Substitutions in a minibinder against a Maricaulis SpoIIAA-like protein

The target is a SpoIIAA-like protein from Maricaulis.

Target sequence: MRTYSTSEFEIRIDNGLLEMRSEGPRVSKSGSDGERAFNSLLRSESIRLAAFDIRAADFNFSKVELETRIRYIGRQCRGMPLAFIGRGDQQDQLRTALQVIDKMDGVARAFRSREQALAWLRAQRP

Starting binder sequence: MSEKKRQEQMRSLRGQYADTSARIRSLRKAIKKNKGLTRDALEEELEYHLERLEFVADEYRALL

In silico complex, binder last:
Amino acid sequence: MRTYSTSEFEIRIDNGLLEMRSEGPRVSKSGSDGERAFNSLLRSESIRLAAFDIRAADFNFSKVELETRIRYIGRQCRGMPLAFIGRGDQQDQLRTALQVIDKMDGVARAFRSREQALAWLRAQRP
Amino acid sequence: MSEKKRQEQMRSLRGQYADTSARIRSLRKAIKKNKGLTRDALEEELEYHLERLEFVADEYRALL
Repeated sequence: MRTYSTSEFEIRIDNGLLEMRSEGPRVSKSGSDGERAFNSLLRSESIRLAAFDIRAADFNFSKVELETRIRYIGRQCRGMPLAFIGRGDQQDQLRTALQVIDKMDGVARAFRSREQALAWLRAQRP
Repeated sequence: MSEKKRQEQMRSLRGQYADTSARIRSLRKAIKKNKGLTRDALEEELEYHLERLEFVADEYRALL
């Protein structure tokens, strides 16, 4: 298992599963350090499954900005099952993420629990 | 999609394009001033932003 972290995000990689946890206030003016790190690791590691944990983050995104961010994620993770992990008060954001991935013919599911998300992702392995 | 939402998305994408372009210009200047591992790291960052700029352009074209 490998871990990459800053004050704003943490990325864990284990057996082709990338887990990204975002923390604190997030804005979407330009590519973030977390997005850049995530993209770099997708290129350098053999990632087949991804989880995005937003439970510790407060997104200051318009809906349009969120949709664009999710389309970027969906493009970079094409063909990869995705899990989104969020709080109860983040359900609109999770719904938006799932709708965007579905429109891209991707596979994504939302969870309240990290453990359930990882269990589902591991079940998606060929 | 409503015309209002389409125009809002186009404005957001134009902003992202401008921000990304500015970062690319800054990175190219920094690359000229550096060598070795520092330059390698800057070039890797530049590659990321060039790819992101392409994504933003593709998103914008899809709305035209």

All structures and outcomes here are computed, not measured, with each substitution's effect inferred from how a prediction model rates the interface.

1. S12Y, in helix 1 of the starting binder, makes binding far more likely, by the model. The serine only grazes target E65, whereas the tyrosine lies against target V64, E65 and T68. The gain probably comes from reaching a helical surface that serine is too short to engage. Binder R52 loses its close packing with target E35, but the mutant is kept as the parent, the design on which further substitutions are made.

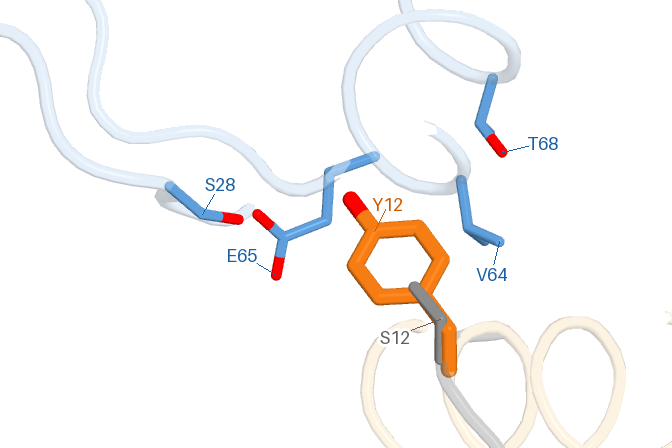
S12Y with target S28, V64, E65 and T68, showing the old side chain in gray, the new one in orange and target residues in blue. The close-ups each come from a single predicted structure, whose polar contacts are dashed; a bond that most other predictions lack is treated as absent in the text.

2. D19H, in helix 1, leaves the predicted likelihood of binding about the same. The aspartate has no consistent partner, and the histidine only brushes S30 in a target loop. Binder Y12 also picks up a hydrogen bond to target S28, with no evident benefit. Position 19 seems too peripheral for this exchange to matter, and the parent keeps D19.

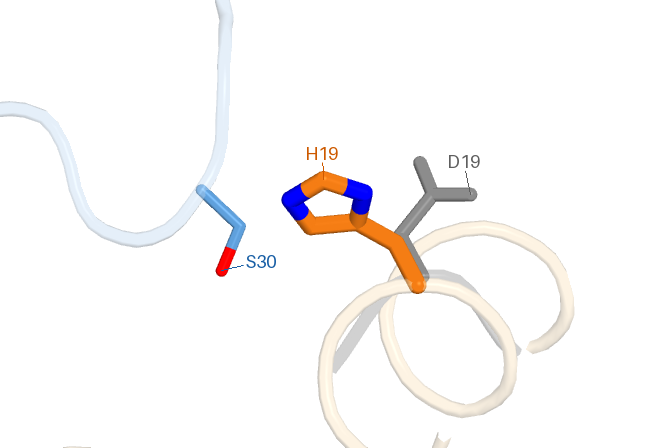
D19H beside target S30.

3. E45W+E59D changes two positions in helix 2, and the model finds the mutant far less likely to bind. In the parent, E45 rests against target R36, while E59 packs and forms a salt bridge with target R71. The mutant cannot be placed reliably, so its contacts are unknown. Tryptophan might crowd the first arginine, or the shorter aspartate might fall short of the second, but the effects cannot be separated. Both substitutions are dropped.

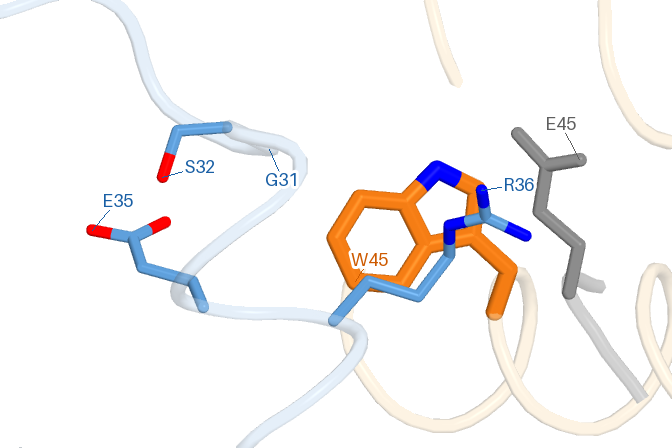
E45W with target G31, S32, E35 and R36.

4. E45W+F55M, both in helix 2, is far less likely to bind than the parent, according to the model. Besides altering the contact with target R36, it replaces a ring nestled among target T68, R71, Y72 and R75 with a flexible chain. No dependable binding arrangement emerges. E45W is a suspect because it also appears in the previous mutant, but it is not tested alone, and losing the ring could be enough. The parent stays.

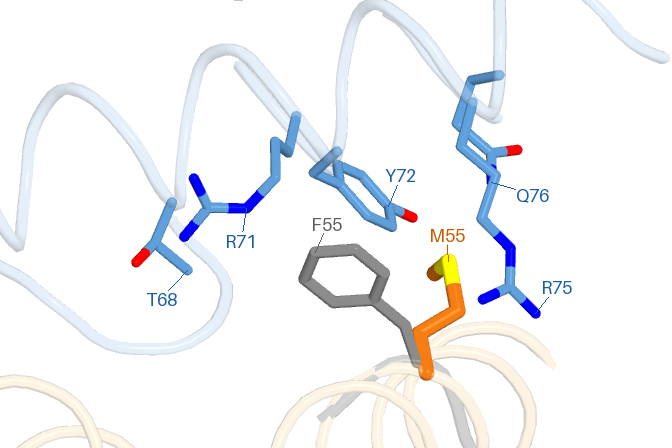
F55M, overlaid on the parent's pose, with target T68, R71, Y72, R75 and Q76.

5. With Y48Q in helix 2, the modelled chance of binding hardly moves. The tyrosine hydrogen-bonds to target E35 and lies across E35, R36 and N39. Glutamine instead leans on target R36 and hydrogen-bonds to its backbone, while binder R52 gains contact with target S30 and Y72. These new interactions may make up for the missing ring. Y48 is retained.

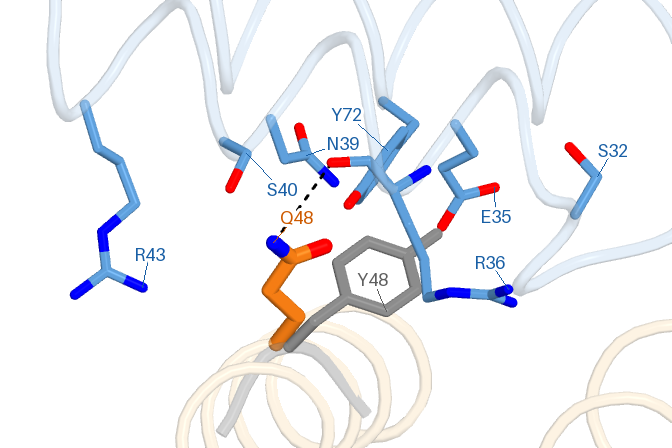
Y48Q among target S32, E35, R36, N39, S40, R43 and Y72.

6. Q9R, in helix 1, sharply lowers the predicted likelihood of binding. The glutamine sits against target V64, and with arginine there the model cannot settle on a complex. A long, positively charged side chain may be hard to accommodate near target R71, although there are no reliable new contacts to confirm this. The substitution is discarded.

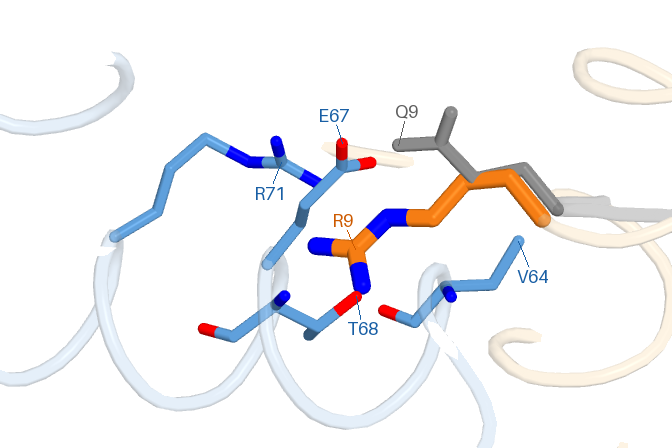
Q9R, overlaid on the parent's pose, with target V64, E67, T68 and R71.

7. L13F, in helix 1, gives a mutant that the model considers far less likely to bind. The leucine only skims target T68, whereas phenylalanine packs against it, so the contacts do not explain the loss. The larger, stiffer ring could disturb how the helices sit together, but that is a guess. Added contact alone is evidently no guarantee of improvement, and L13 stays.

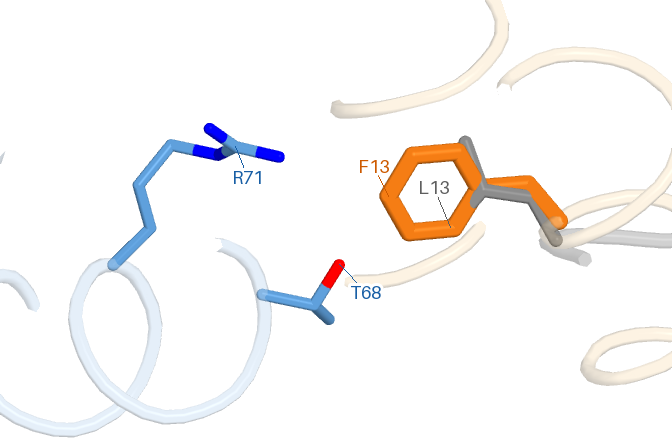
L13F next to target T68 and R71.

8. After E8H in helix 1, binding is far less likely in the prediction. The parent's glutamate lies against target V64, and the histidine mutant has no trustworthy placement on the target. That modest contact does not account for so large an effect. Glutamate's negative charge or its stronger tendency to form a helix may matter here. The parent keeps E8.

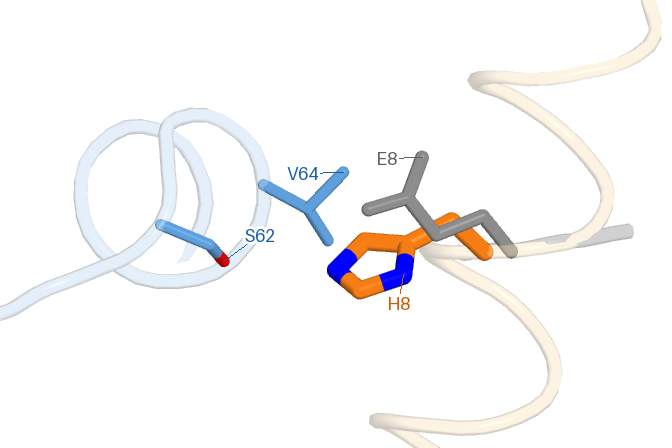
E8H, overlaid on the parent's pose, with target S62 and V64.

9. E47M, in helix 2, is rated far less likely to bind by the model. The glutamate makes only glancing contact with target R43, yet with methionine the position of the whole binder becomes uncertain. One possible reason is electrostatic: a carboxylate can attract an arginine without close packing, and neutral methionine gives up that attraction. E47 remains.

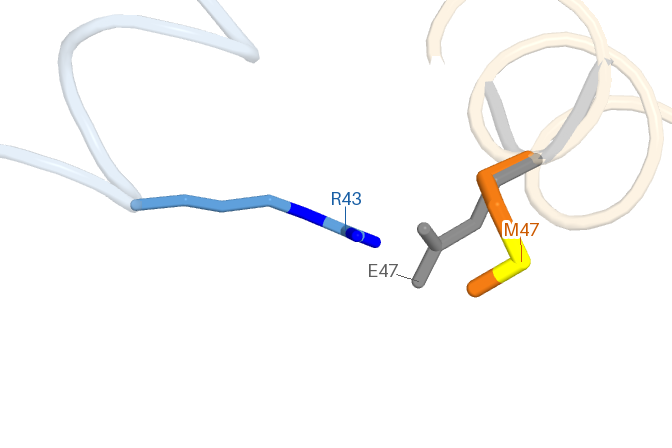
E47M, overlaid on the parent's pose, with target R43.

10. R52Y, in helix 2, greatly raises the predicted likelihood of binding. The arginine forms a salt bridge with target E35. Tyrosine trades this for packing against target S30 and Y72 and a hydrogen bond to target R69, and binder Y48 now meets target Y72 as well. A ring spanning the target's loop and helix appears to suit this spot better than a flexible charged chain. The mutant, S12Y+R52Y, becomes the parent.

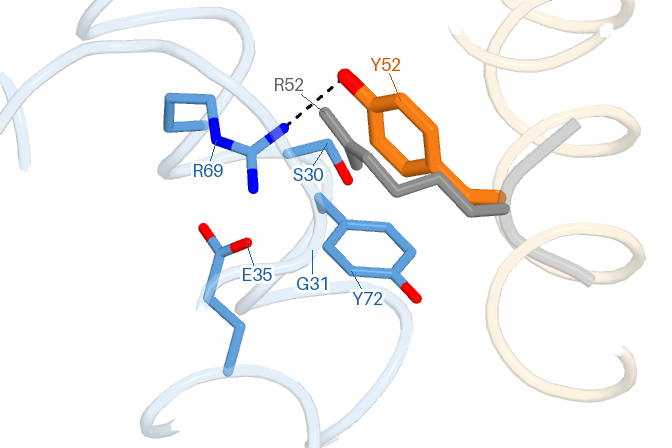
R52Y with target S30, G31, E35, R69 and Y72.

11. Y12N, in helix 1, is about as likely to bind as the new parent, by the model. The tyrosine lies on target E65 and T68 and hydrogen-bonds to the backbone of target S28. Asparagine touches target V64 and hydrogen-bonds to target T68. Binder Q9 also gains a hydrogen bond to that threonine, while binder Y52 loses its bond to target R69. Polar contacts can apparently stand in for the ring here, but the parent keeps Y12.

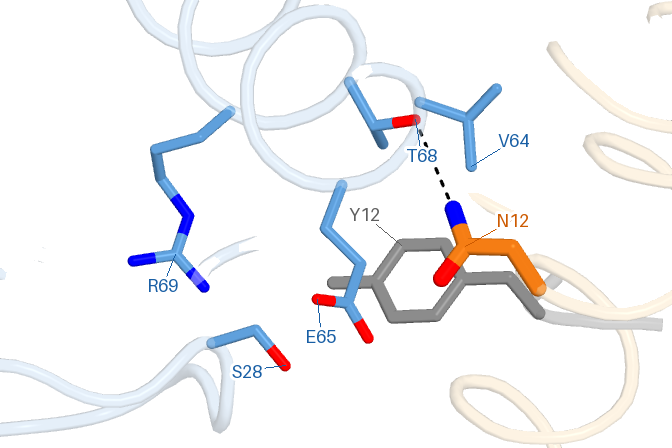
Y12N with target S28, V64, E65, T68 and R69.

12. For Y52I, in helix 2, the model predicts a much lower chance of binding. Isoleucine still meets target Y72, but loses the tyrosine's contact with target S30 and its hydrogen bond to target R69. Binder Y48 also comes away from target Y72, and a new salt bridge between binder E45 and target R36 does not compensate. Hydrophobicity alone seems insufficient without the ring's reach and shape, so Y52 stays.

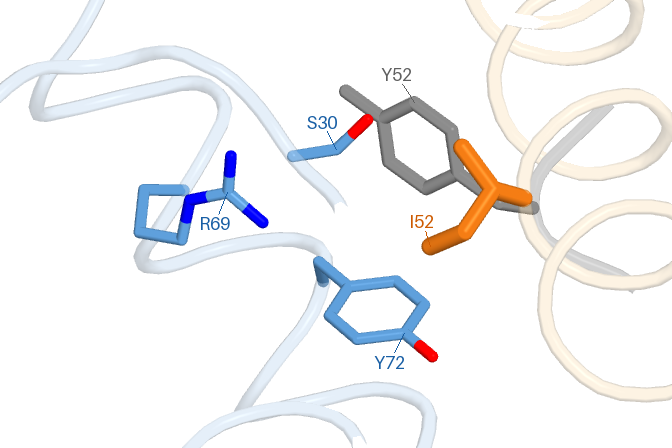
Y52I with target S30, R69 and Y72.

13. E45L, in helix 2, makes the design less likely to bind in the model. Both side chains rest against target R36, and the mutant adds a hydrogen bond from binder R23 to the backbone of target S30. Since packing is preserved, a plausible cost is the loss of negative charge beside the target's arginine. The substitution is not carried forward.

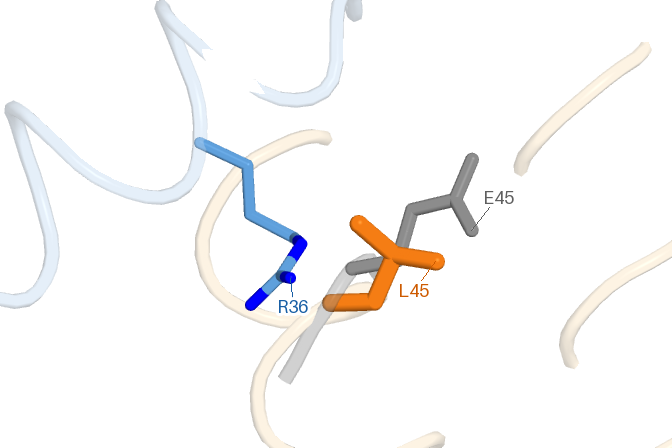
E45L beside target R36.

14. Q9D+E51D, with one substitution in each helix, is more likely to bind, by the model. D9 keeps the glutamine's contact with target V64 but sits near the like charge of target E67. At position 51, glutamate's salt bridge to target R43 gives way to aspartate's salt bridge to target R75 and hydrogen bond to target Y72. Elsewhere, binder E8, E44 and D58 lose their contacts with target V64, S40 and R75, respectively. The new partners of D51 could explain the gain, but neither substitution is tested alone. Both enter the parent.

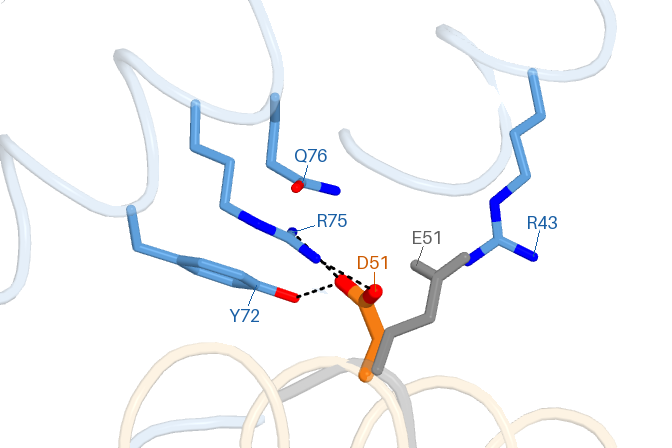
E51D with target R43, Y72, R75 and Q76.

15. D51L+F55E, both in helix 2, leaves the binder far less likely to bind, as predicted. Leucine cannot reproduce the aspartate's polar links to target Y72 and R75, and glutamate lacks the flat face that F55 presents to target T68, R71, Y72 and R75. No reliable complex is modelled, so either substitution or both may be responsible. The acid and the hydrophobic group do not seem able to swap places, and the parent is unchanged.

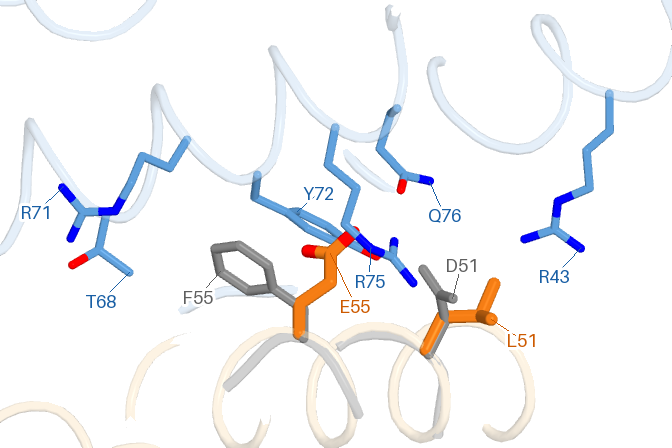
D51L+F55E, overlaid on the parent's pose, with target R43, T68, R71, Y72, R75 and Q76.

16. H49Y, in helix 2, makes no appreciable difference to the modelled likelihood of binding. The histidine just reaches target S30 and G31. Tyrosine settles against target G31, but binder Y48 loses a hydrogen bond to target S30, so the changes at this loop may cancel. The parent keeps H49.

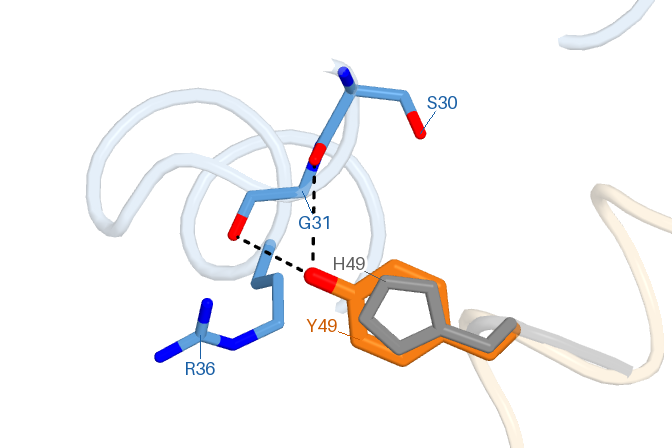
H49Y with target S30, G31 and R36.

The best design overall is mutant 14, which carries Q9D+S12Y+E51D+R52Y. The model places it confidently on the target and finds it far more likely to bind than the starting binder.

Final binder sequence: MSEKKRQEDMRYLRGQYADTSARIRSLRKAIKKNKGLTRDALEEELEYHLDYLEFVADEYRALL

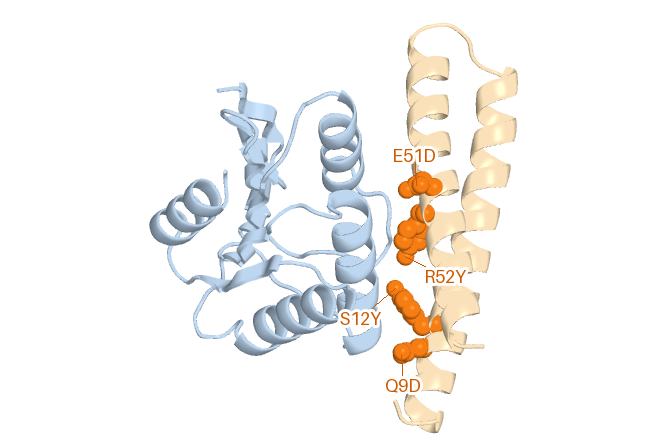
The whole final complex, with the target in pale blue, the binder in pale orange and the side chains that differ from the start as orange spheres.

For this target, the predictions favor aromatic side chains on binder helix 2 gathered around target Y72. Tyrosine at binder position 52 has the clearest support, faring far better than arginine or isoleucine. Binder F55 covers target T68, R71, Y72 and R75, though it is only ever replaced alongside another residue. Binder Y48 reaches from the target's S30 loop to E35, R36, N39 and Y72, and glutamine is tolerated there in an earlier parent. On helix 1, position 12 appears to need a side chain that engages the target around V64 and T68, as tyrosine and asparagine do and serine does not.

Around this core, the favored design meets the target's arginines with acids: binder E45 lies against target R36, and binder E47, D51 and E59 form salt bridges with target R43, R75 and R71, respectively. Binder K5 pairs with target E67, and binder D9 rests on target V64. The predictions argue against hydrophobic replacements for binder E45 or E47, against arginine at position 9, histidine at 8 or phenylalanine at 13, and against exchanging the acidic and hydrophobic roles of positions 51 and 55.